Student: How does a binder grip a site where oily side chains sit among charged ones? The target is a hemerythrin-like domain-containing protein from an Ignavibacteriales bacterium.

Target sequence: MTFIEITESEILNINTIDTQHIKIVELLNKLHDQLGAKFEEESKRLLIELKDTLREHFDTEEDLMKEHKYVNYFSHKLEHDRFFNKVKSYITEVDRGKIKLDLEFLKSAKRWFFNHFTLNDKKCAEFLLSKGVTH

Starting minibinder: SDEELEELVERFLRMLYEGGGDIEDIEELYWEVNEMIYERIKRLESDDDDDEDDEEEIEELKSLMKELEELWEKFREAQ

Predicted structure:
Amino acid sequence: MTFIEITESEILNINTIDTQHIKIVELLNKLHDQLGAKFEEESKRLLIELKDTLREHFDTEEDLMKEHKYVNYFSHKLEHDRFFNKVKSYITEVDRGKIKLDLEFLKSAKRWFFNHFTLNDKKCAEFLLSKGVTH
Amino acid sequence: SDEELEELVERFLRMLYEGGGDIEDIEELYWEVNEMIYERIKRLESDDDDDEDDEEEIEELKSLMKELEELWEKFREAQ
């Protein structure tokens, strides 16, 4: 059973954004597969890849929102900043050996992803599509 | 500063309701106001001294940002 599934209802039809959402989900699923693994090196590698992918994705959305003067740019960016900081802090604690990758972090990231998609990304994508942004 | 933000908000509201300037000028002011609010929230959130007063100010700033977003969105839709 897959931890996170993207369906047609999660496709925004902006190619770069959709590709990045799929990659984020794939990384979260790989991390879920690593729960309870004897060696932590793959979990740590995947967490860093998740962080780097999130930064790239947030930068992509924020650059588009800023370029087109999206009304909710600043409030949308605040939501990105908060989650990214949580991910960075989590990785630091894992790197220091203070905690291990756990299901609660992954559930939190899944919940954040779908809530952020529903509350912020759908509206943003509708705006961007109206400006001709498709890729 | 508090005084700069109040002046910008007042000027934005005046332009919005009194019709001074074209829509591009109002948009630039809207952007400037919300950027200042955003930067202040970020400074308060990064403060190691996360006391009760900082949290209250952050909430007030977020509420202001949302109110301004709603006003600007309504104004744009009416154009």

Tutor: It has to cover the oily groups while giving nearby polar ones partners, here using its second and third helices. No binder we discuss has been made or tested; structures and binding effects alike are predictions.

Student: The first step puts glutamine in place of the binder's Glu27, which rests against target Lys69, and asparagine in place of Met65, which covers target Phe74, Ser75 and Leu78. Would it bind more weakly than the parent sequence, our best so far, or more strongly?

Tutor: More weakly, the prediction says. Gln27 shifts to target Val71, and Asn65 only grazes Ser75. A short polar side chain probably covers that oily patch poorly.

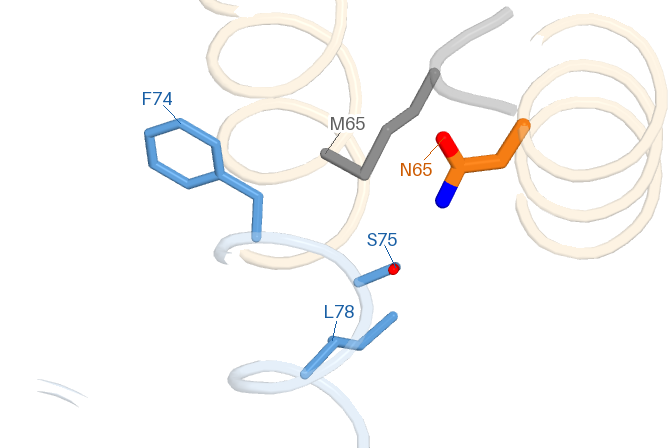
Asparagine in place of Met65 near target Phe74, Ser75 and Leu78, with old side chains gray, new ones orange and target residues blue. Throughout, dashed lines are the polar contacts of just the one model drawn; a bond that most other predictions lack is treated as absent in the text.

Student: Next come aspartate in place of Glu27 and tryptophan in place of Tyr38, which lies against target Phe74, Lys77 and Leu78 and hydrogen-bonds to Asp81. What is that likely to do to binding?

Tutor: It is predicted to diminish it greatly. Yet Trp38 keeps those contacts and Asp27 gains a salt bridge to target Lys69, so the contacts don't explain the loss.

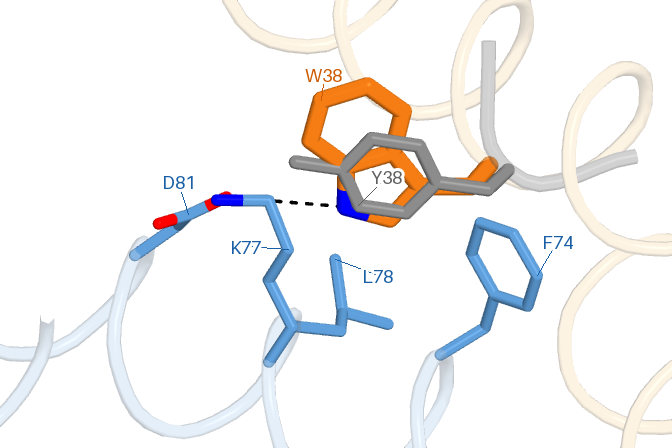
Tryptophan in place of Tyr38, with target Phe74, Lys77, Leu78 and Asp81.

Student: Would I regret ordering histidine in place of Lys42 and glutamine in place of Glu73? The old residues form salt bridges with target Asp81 and Lys123, respectively.

Tutor: Not really; predicted binding is about unchanged. Both bridges vanish, which suggests they contribute little, as is common where water competes for charges.

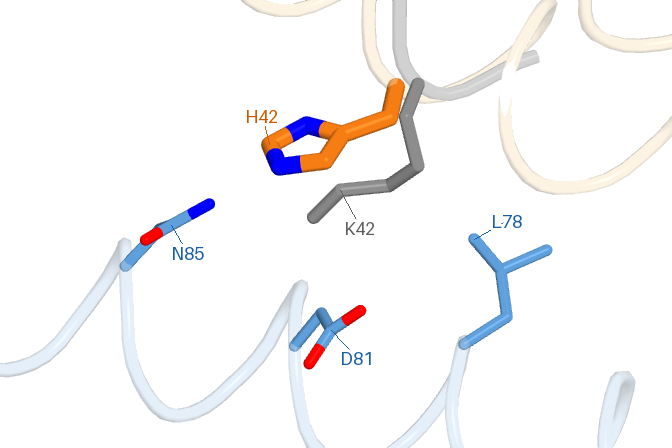
Histidine in place of Lys42, with target Leu78, Asp81 and Asn85.

Student: Weaker or stronger: glutamate in place of Asp25, which has no lasting hold on the target, with methionine in place of Asn34, which touches target Phe74?

Tutor: Stronger, as modelled, so this becomes the parent sequence. Glu25 stays clear, and Met34 meets Phe74. Methionine plausibly suits the ring better than a polar amide, though Glu25 could help by favoring the helix.

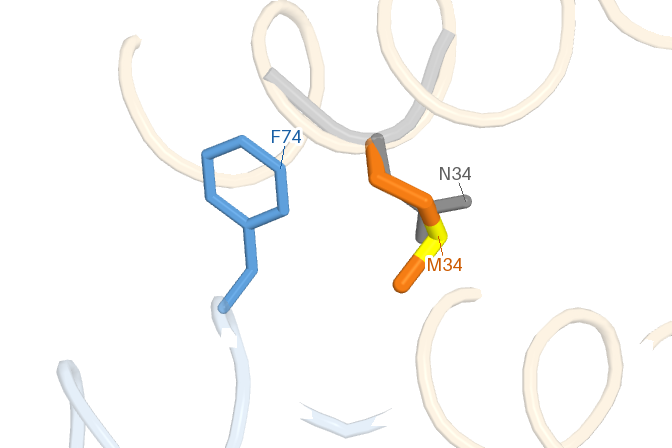
Methionine in place of Asn34, beside target Phe74.

Student: Now take leucine in place of both Ile41, beside target Leu78, and Lys42, paired with target Asp81. Add arginine in place of Glu69, which hydrogen-bonds to target Asn72 and Ser75. Would binding weaken or strengthen?

Tutor: It is expected to weaken greatly. The leucines touch the same partners, though without the salt bridge. Arg69 keeps Asn72 but loses Ser75, perhaps because it cannot accept hydrogen bonds as glutamate does.

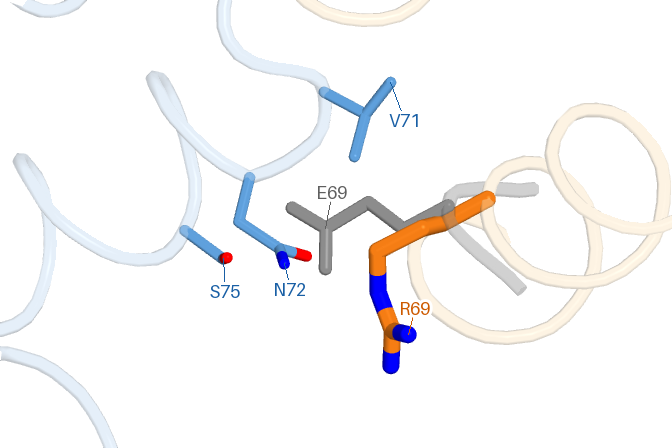
Arginine in place of Glu69, with target Val71, Asn72 and Ser75.

Student: What about tyrosine in place of both Glu27 and Glu73, which meet target Lys69 and Lys123, plus glutamine in place of Trp31, which spans target Lys66, Lys69, Tyr73 and Phe74?

Tutor: Predicted binding falls sharply. Tyr27 still reaches Lys69, but the binder's Tyr73 only brushes Val71, and Gln31 hardly reaches Phe74. Losing tryptophan's broad face is the likeliest cause.

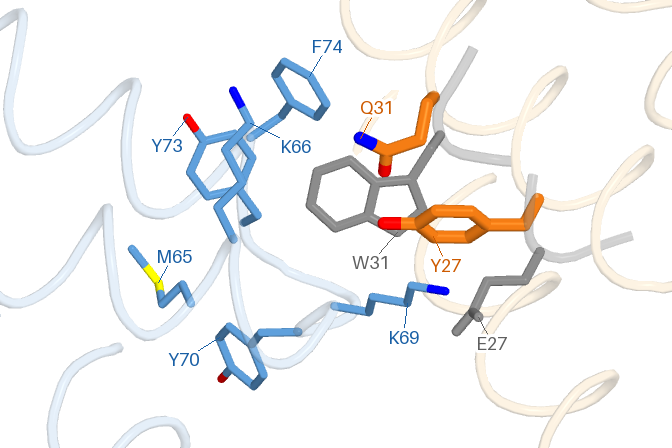
Glutamine in place of Trp31 and tyrosine in place of Glu27, near target Lys66, Lys69, Tyr73 and Phe74.

Student: Would I regret serine in place of Lys42, histidine in place of Met65 and asparagine in place of Glu69? That alters contacts with target Asp81, Phe74, Ser75 and Asn72.

Tutor: Probably; predicted binding is far worse. No reliable bound arrangement emerges, so contacts cannot tell us which substitution is responsible.

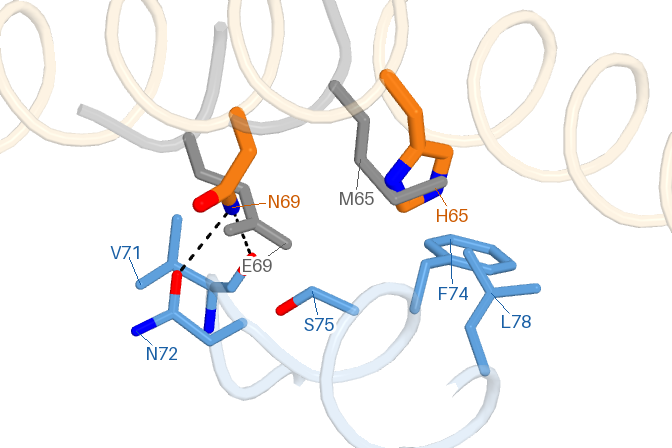
Asparagine in place of Glu69 and histidine in place of Met65, near target Asn72, Phe74, Ser75 and Leu78.

Student: Weaker or stronger: aspartate in place of Glu45, which skims target Leu78 and Arg82, with alanine in place of Glu70, which holds nothing on the target?

Tutor: Neither, by prediction, so the parent sequence stays. Asp45 forms a salt bridge with Arg82, apparently worth little, and Ala70 remains uninvolved.

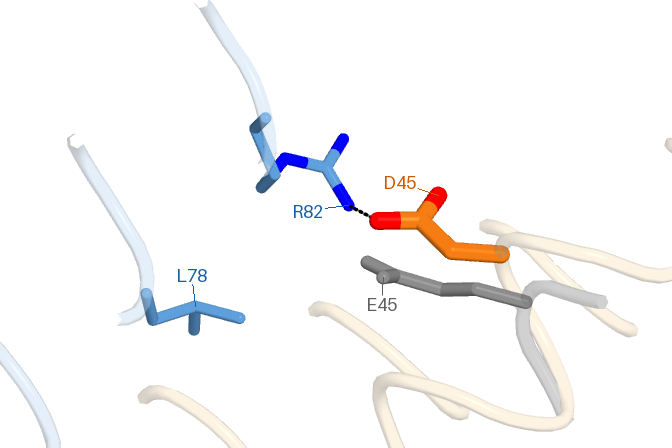
Aspartate in place of Glu45, with target Leu78 and Arg82.

Student: This step has arginine in place of Lys42 and alanine in place of both Ile58 and Glu73. Ile58 is off the interface; the others pair with target Asp81 and Lys123. Would it bind more weakly or more strongly?

Tutor: More strongly, the prediction says, and all three carry forward. Both old bridges go and the new residues make little or no contact, but the binder's Glu59 and Lys62 now pair with target Arg82 and Glu79. The benefit may be indirect, and no single substitution can claim it.

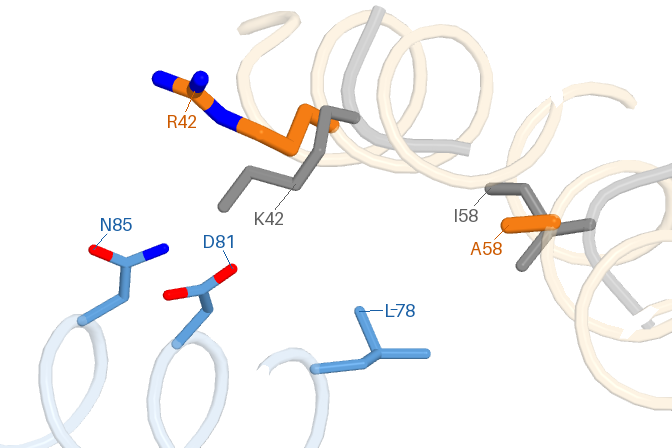
Arginine in place of Lys42 and alanine in place of Ile58, with target Leu78, Asp81 and Asn85.

Student: What is likely with methionine in place of both Tyr38 and Glu45, and arginine in place of Glu69? Tyr38 holds target Phe74, Lys77 and Asp81; Glu45 holds Arg82; Glu69 holds Asn72 and Ser75.

Tutor: A steep drop in predicted binding, with no trustworthy placement of the binder. Removing three polar attachments together may be too much.

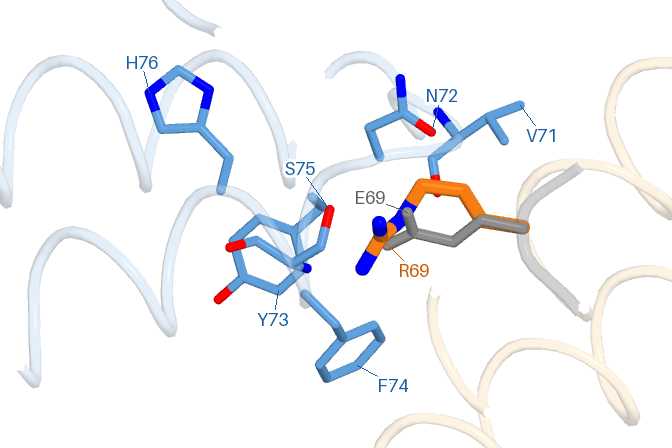
Arginine in place of Glu69, with the variant laid onto the earlier design's pose near target Val71, Asn72 and Ser75.

Student: Would I regret isoleucine in place of Tyr30, lysine in place of Trp31 and glutamate in place of Met34? Tyr30 hydrogen-bonds to target Val71's backbone, while the other two flank target Phe74.

Tutor: Probably; computed binding gets much worse. Ile30 loses touch, Lys31 scarcely reaches Phe74, and Glu34 lies against it. Charged groups presumably make poor cover for that ring.

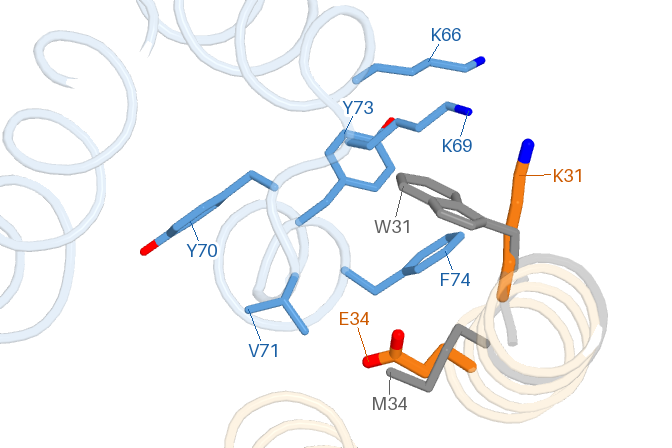
Lysine in place of Trp31 and glutamate in place of Met34, near target Lys69, Tyr73 and Phe74.

Student: Weaker or stronger: phenylalanine in place of that same Tyr30, with glycine in place of Asp47, a loop residue off the interface?

Tutor: Neither, as modelled. Phe30 rests against target Val71 without the hydrogen bond, so the hydroxyl seems dispensable. The parent sequence stands.

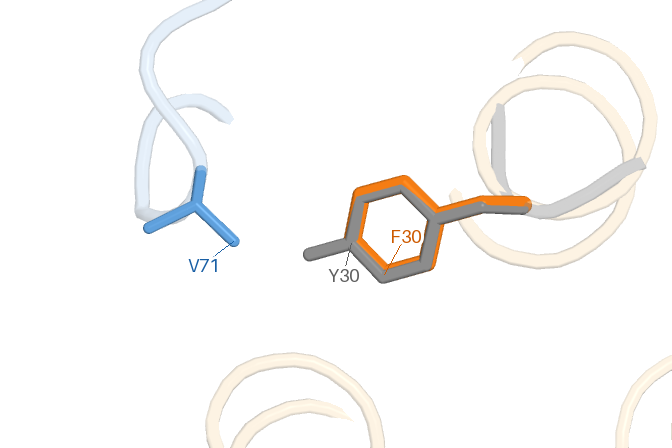
Phenylalanine in place of Tyr30, beside target Val71.

Student: Consider glutamine in place of Glu35, arginine in place of Lys62 and tyrosine in place of Glu69. On the target, Glu35 touches Phe74, Lys62 meets Leu78 and Glu79, and Glu69 holds Asn72 and Ser75. Would binding weaken or strengthen?

Tutor: It is predicted to weaken greatly. Gln35 and Arg62 keep those partners, while Tyr69 leans on Val71 and Asn72. Its lost hydrogen bonds to Ser75 are the main suspect.

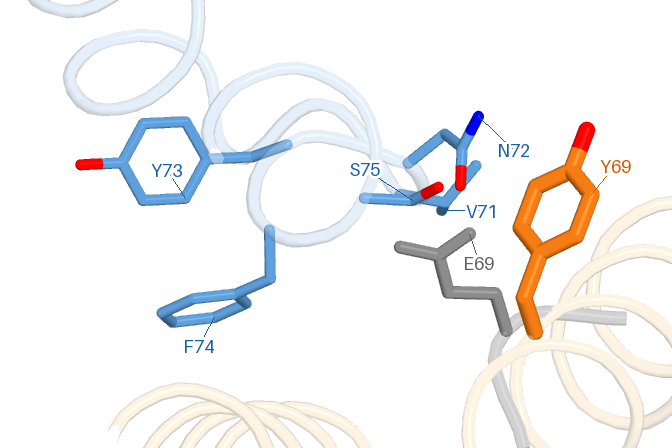
Tyrosine in place of Glu69, near target Val71, Asn72 and Ser75.

Student: What should I expect from isoleucine in place of Met34 and valine in place of Glu35, both beside target Phe74, plus glutamate in place of Lys62, which sits between target Glu79 and Arg82?

Tutor: Little change in predicted binding, so none is kept. Ile34 and Val35 still meet Phe74. Glu62 pairs with Arg82 but sits near Glu79, apparently trading one attraction and one repulsion for their opposites.

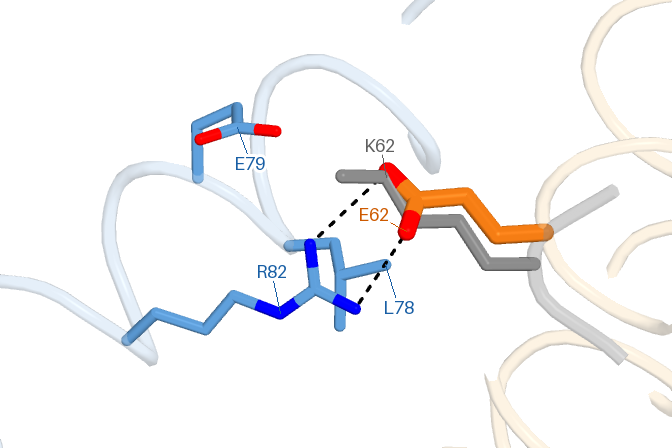
Glutamate in place of Lys62, with target Leu78, Glu79 and Arg82.

Student: Would I regret tryptophan in place of Lys62, asparagine in place of Met65 and leucine in place of Glu69? Together the old residues reach target Asn72, Phe74, Ser75, Leu78 and Glu79.

Tutor: Probably; predicted binding is far weaker. Trp62 covers Ser75 and Leu78 but gives up the Glu79 bridge. Asn65 hydrogen-bonds to Ser75 yet leaves Phe74, and Leu69 lies against Val71 and Asn72. The new contacts seemingly cannot replace what methionine and glutamate supply.

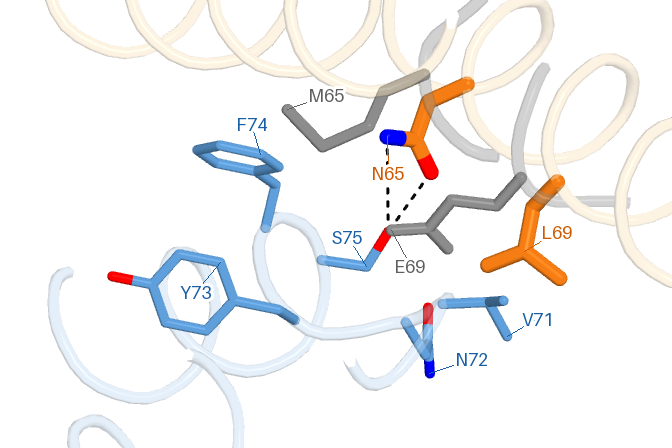
Leucine in place of Glu69 and asparagine in place of Met65, near target Val71, Asn72, Phe74 and Ser75.

Student: Weaker or stronger: aspartate in place of Glu45, now paired with target Arg82, and phenylalanine in place of Trp72, which touches target Val71?

Tutor: Neither, by prediction, and the parent sequence stays. Both contacts survive, so a shorter acid and a smaller ring appear sufficient.

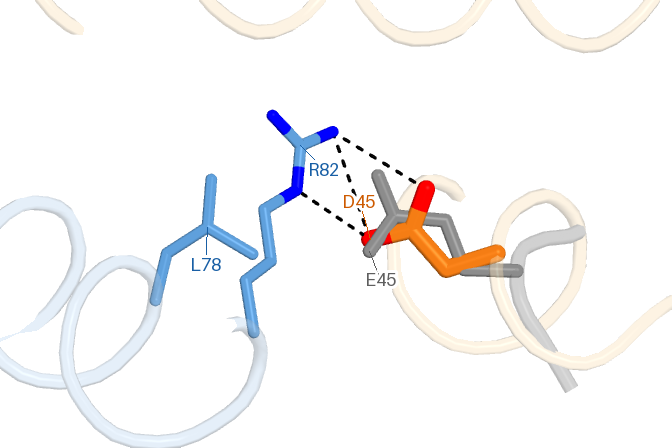
Aspartate in place of Glu45, beside target Leu78 and Arg82.

Student: Take tyrosine in place of Trp31, lysine in place of Arg42 and methionine in place of Glu45. On the target, Trp31 covers Lys69, Tyr73 and Phe74, Arg42 grazes Asp81, and Glu45 pairs with Arg82. Would this bind more weakly or more strongly?

Tutor: More weakly, as computed. Tyr31 hydrogen-bonds to the target backbone at Lys69 and Tyr70 but loses Tyr73. Lys42 still grazes Asp81, Met45 lets go, and the bridges from the binder's Glu59 and Lys62 disappear. The smaller ring and the lost charge pairs may both matter.

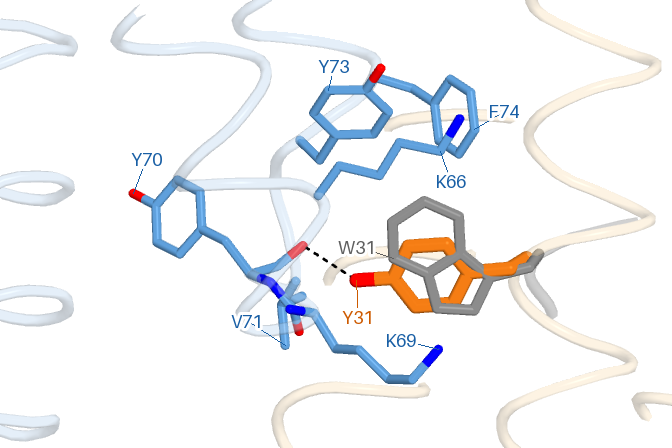
Tyrosine in place of Trp31, near target Lys69, Tyr70, Tyr73 and Phe74.

Student: What is the likely effect of glutamine in place of Glu59, paired with target Arg82, and methionine in place of Glu69, which holds target Asn72 and Ser75?

Tutor: Diminished binding, the prediction says. Gln59 disengages, and Met69 keeps only Asn72. Losing the Ser75 hydrogen bonds again looks costly, though the lost salt bridge may contribute.

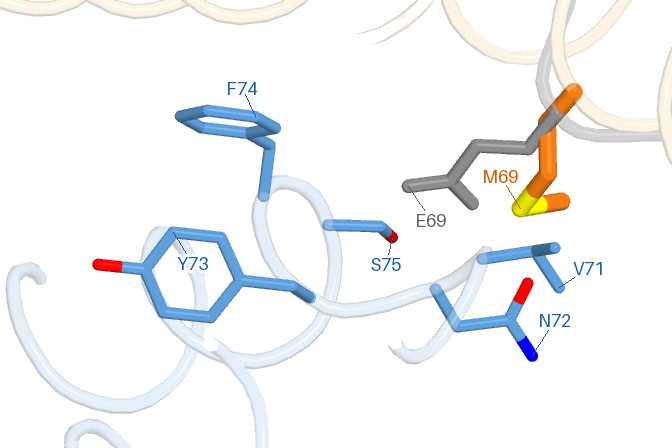
Methionine in place of Glu69, near target Val71, Asn72 and Ser75.

Student: Which design comes out best?

Tutor: The parent sequence from step nine, with Glu25, Met34, Arg42, Ala58 and Ala73. It is predicted to bind far better than the start, with a confidently modelled interface.

Its sequence is: SDEELEELVERFLRMLYEGGGDIEEIEELYWEVMEMIYERIRRLESDDDDDEDDEEEAEELKSLMKELEELWAKFREAQ

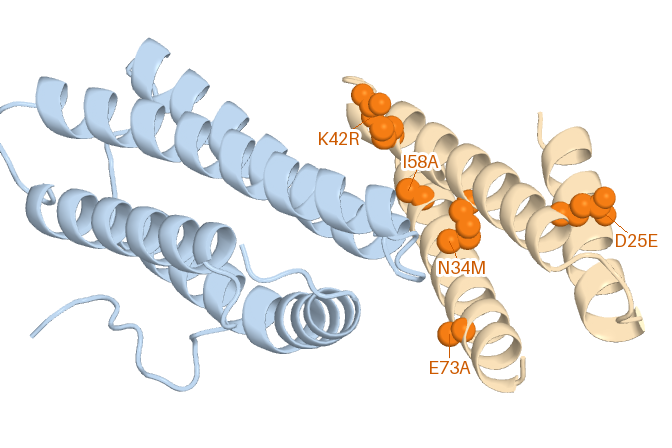
The final complex, with the target pale blue, the binder pale orange and side chains that differ from the start as orange spheres.

Student: So what does this target want?

Tutor: The predictions favor surrounding target Phe74 with large, mostly nonpolar binder side chains: tryptophan at 31, methionine or isoleucine at 34, tyrosine at 38 and methionine at 65. They also favor glutamate at binder position 69, hydrogen-bonded to target Ser75. Every variant replacing Trp31, Tyr38, Met65 or Glu69 fares worse, though always alongside other substitutions.

The edges look more forgiving. Phenylalanine serves at binder positions 30 and 72 beside target Val71, either acid works at 45 near target Arg82, and 62 accepts either charge. The salt bridges from binder positions 42 and 73 seem expendable. The predictions argue against putting polar or charged groups in place of the nonpolar cover on Phe74, and against trading Glu69's hydrogen bonds for bulk.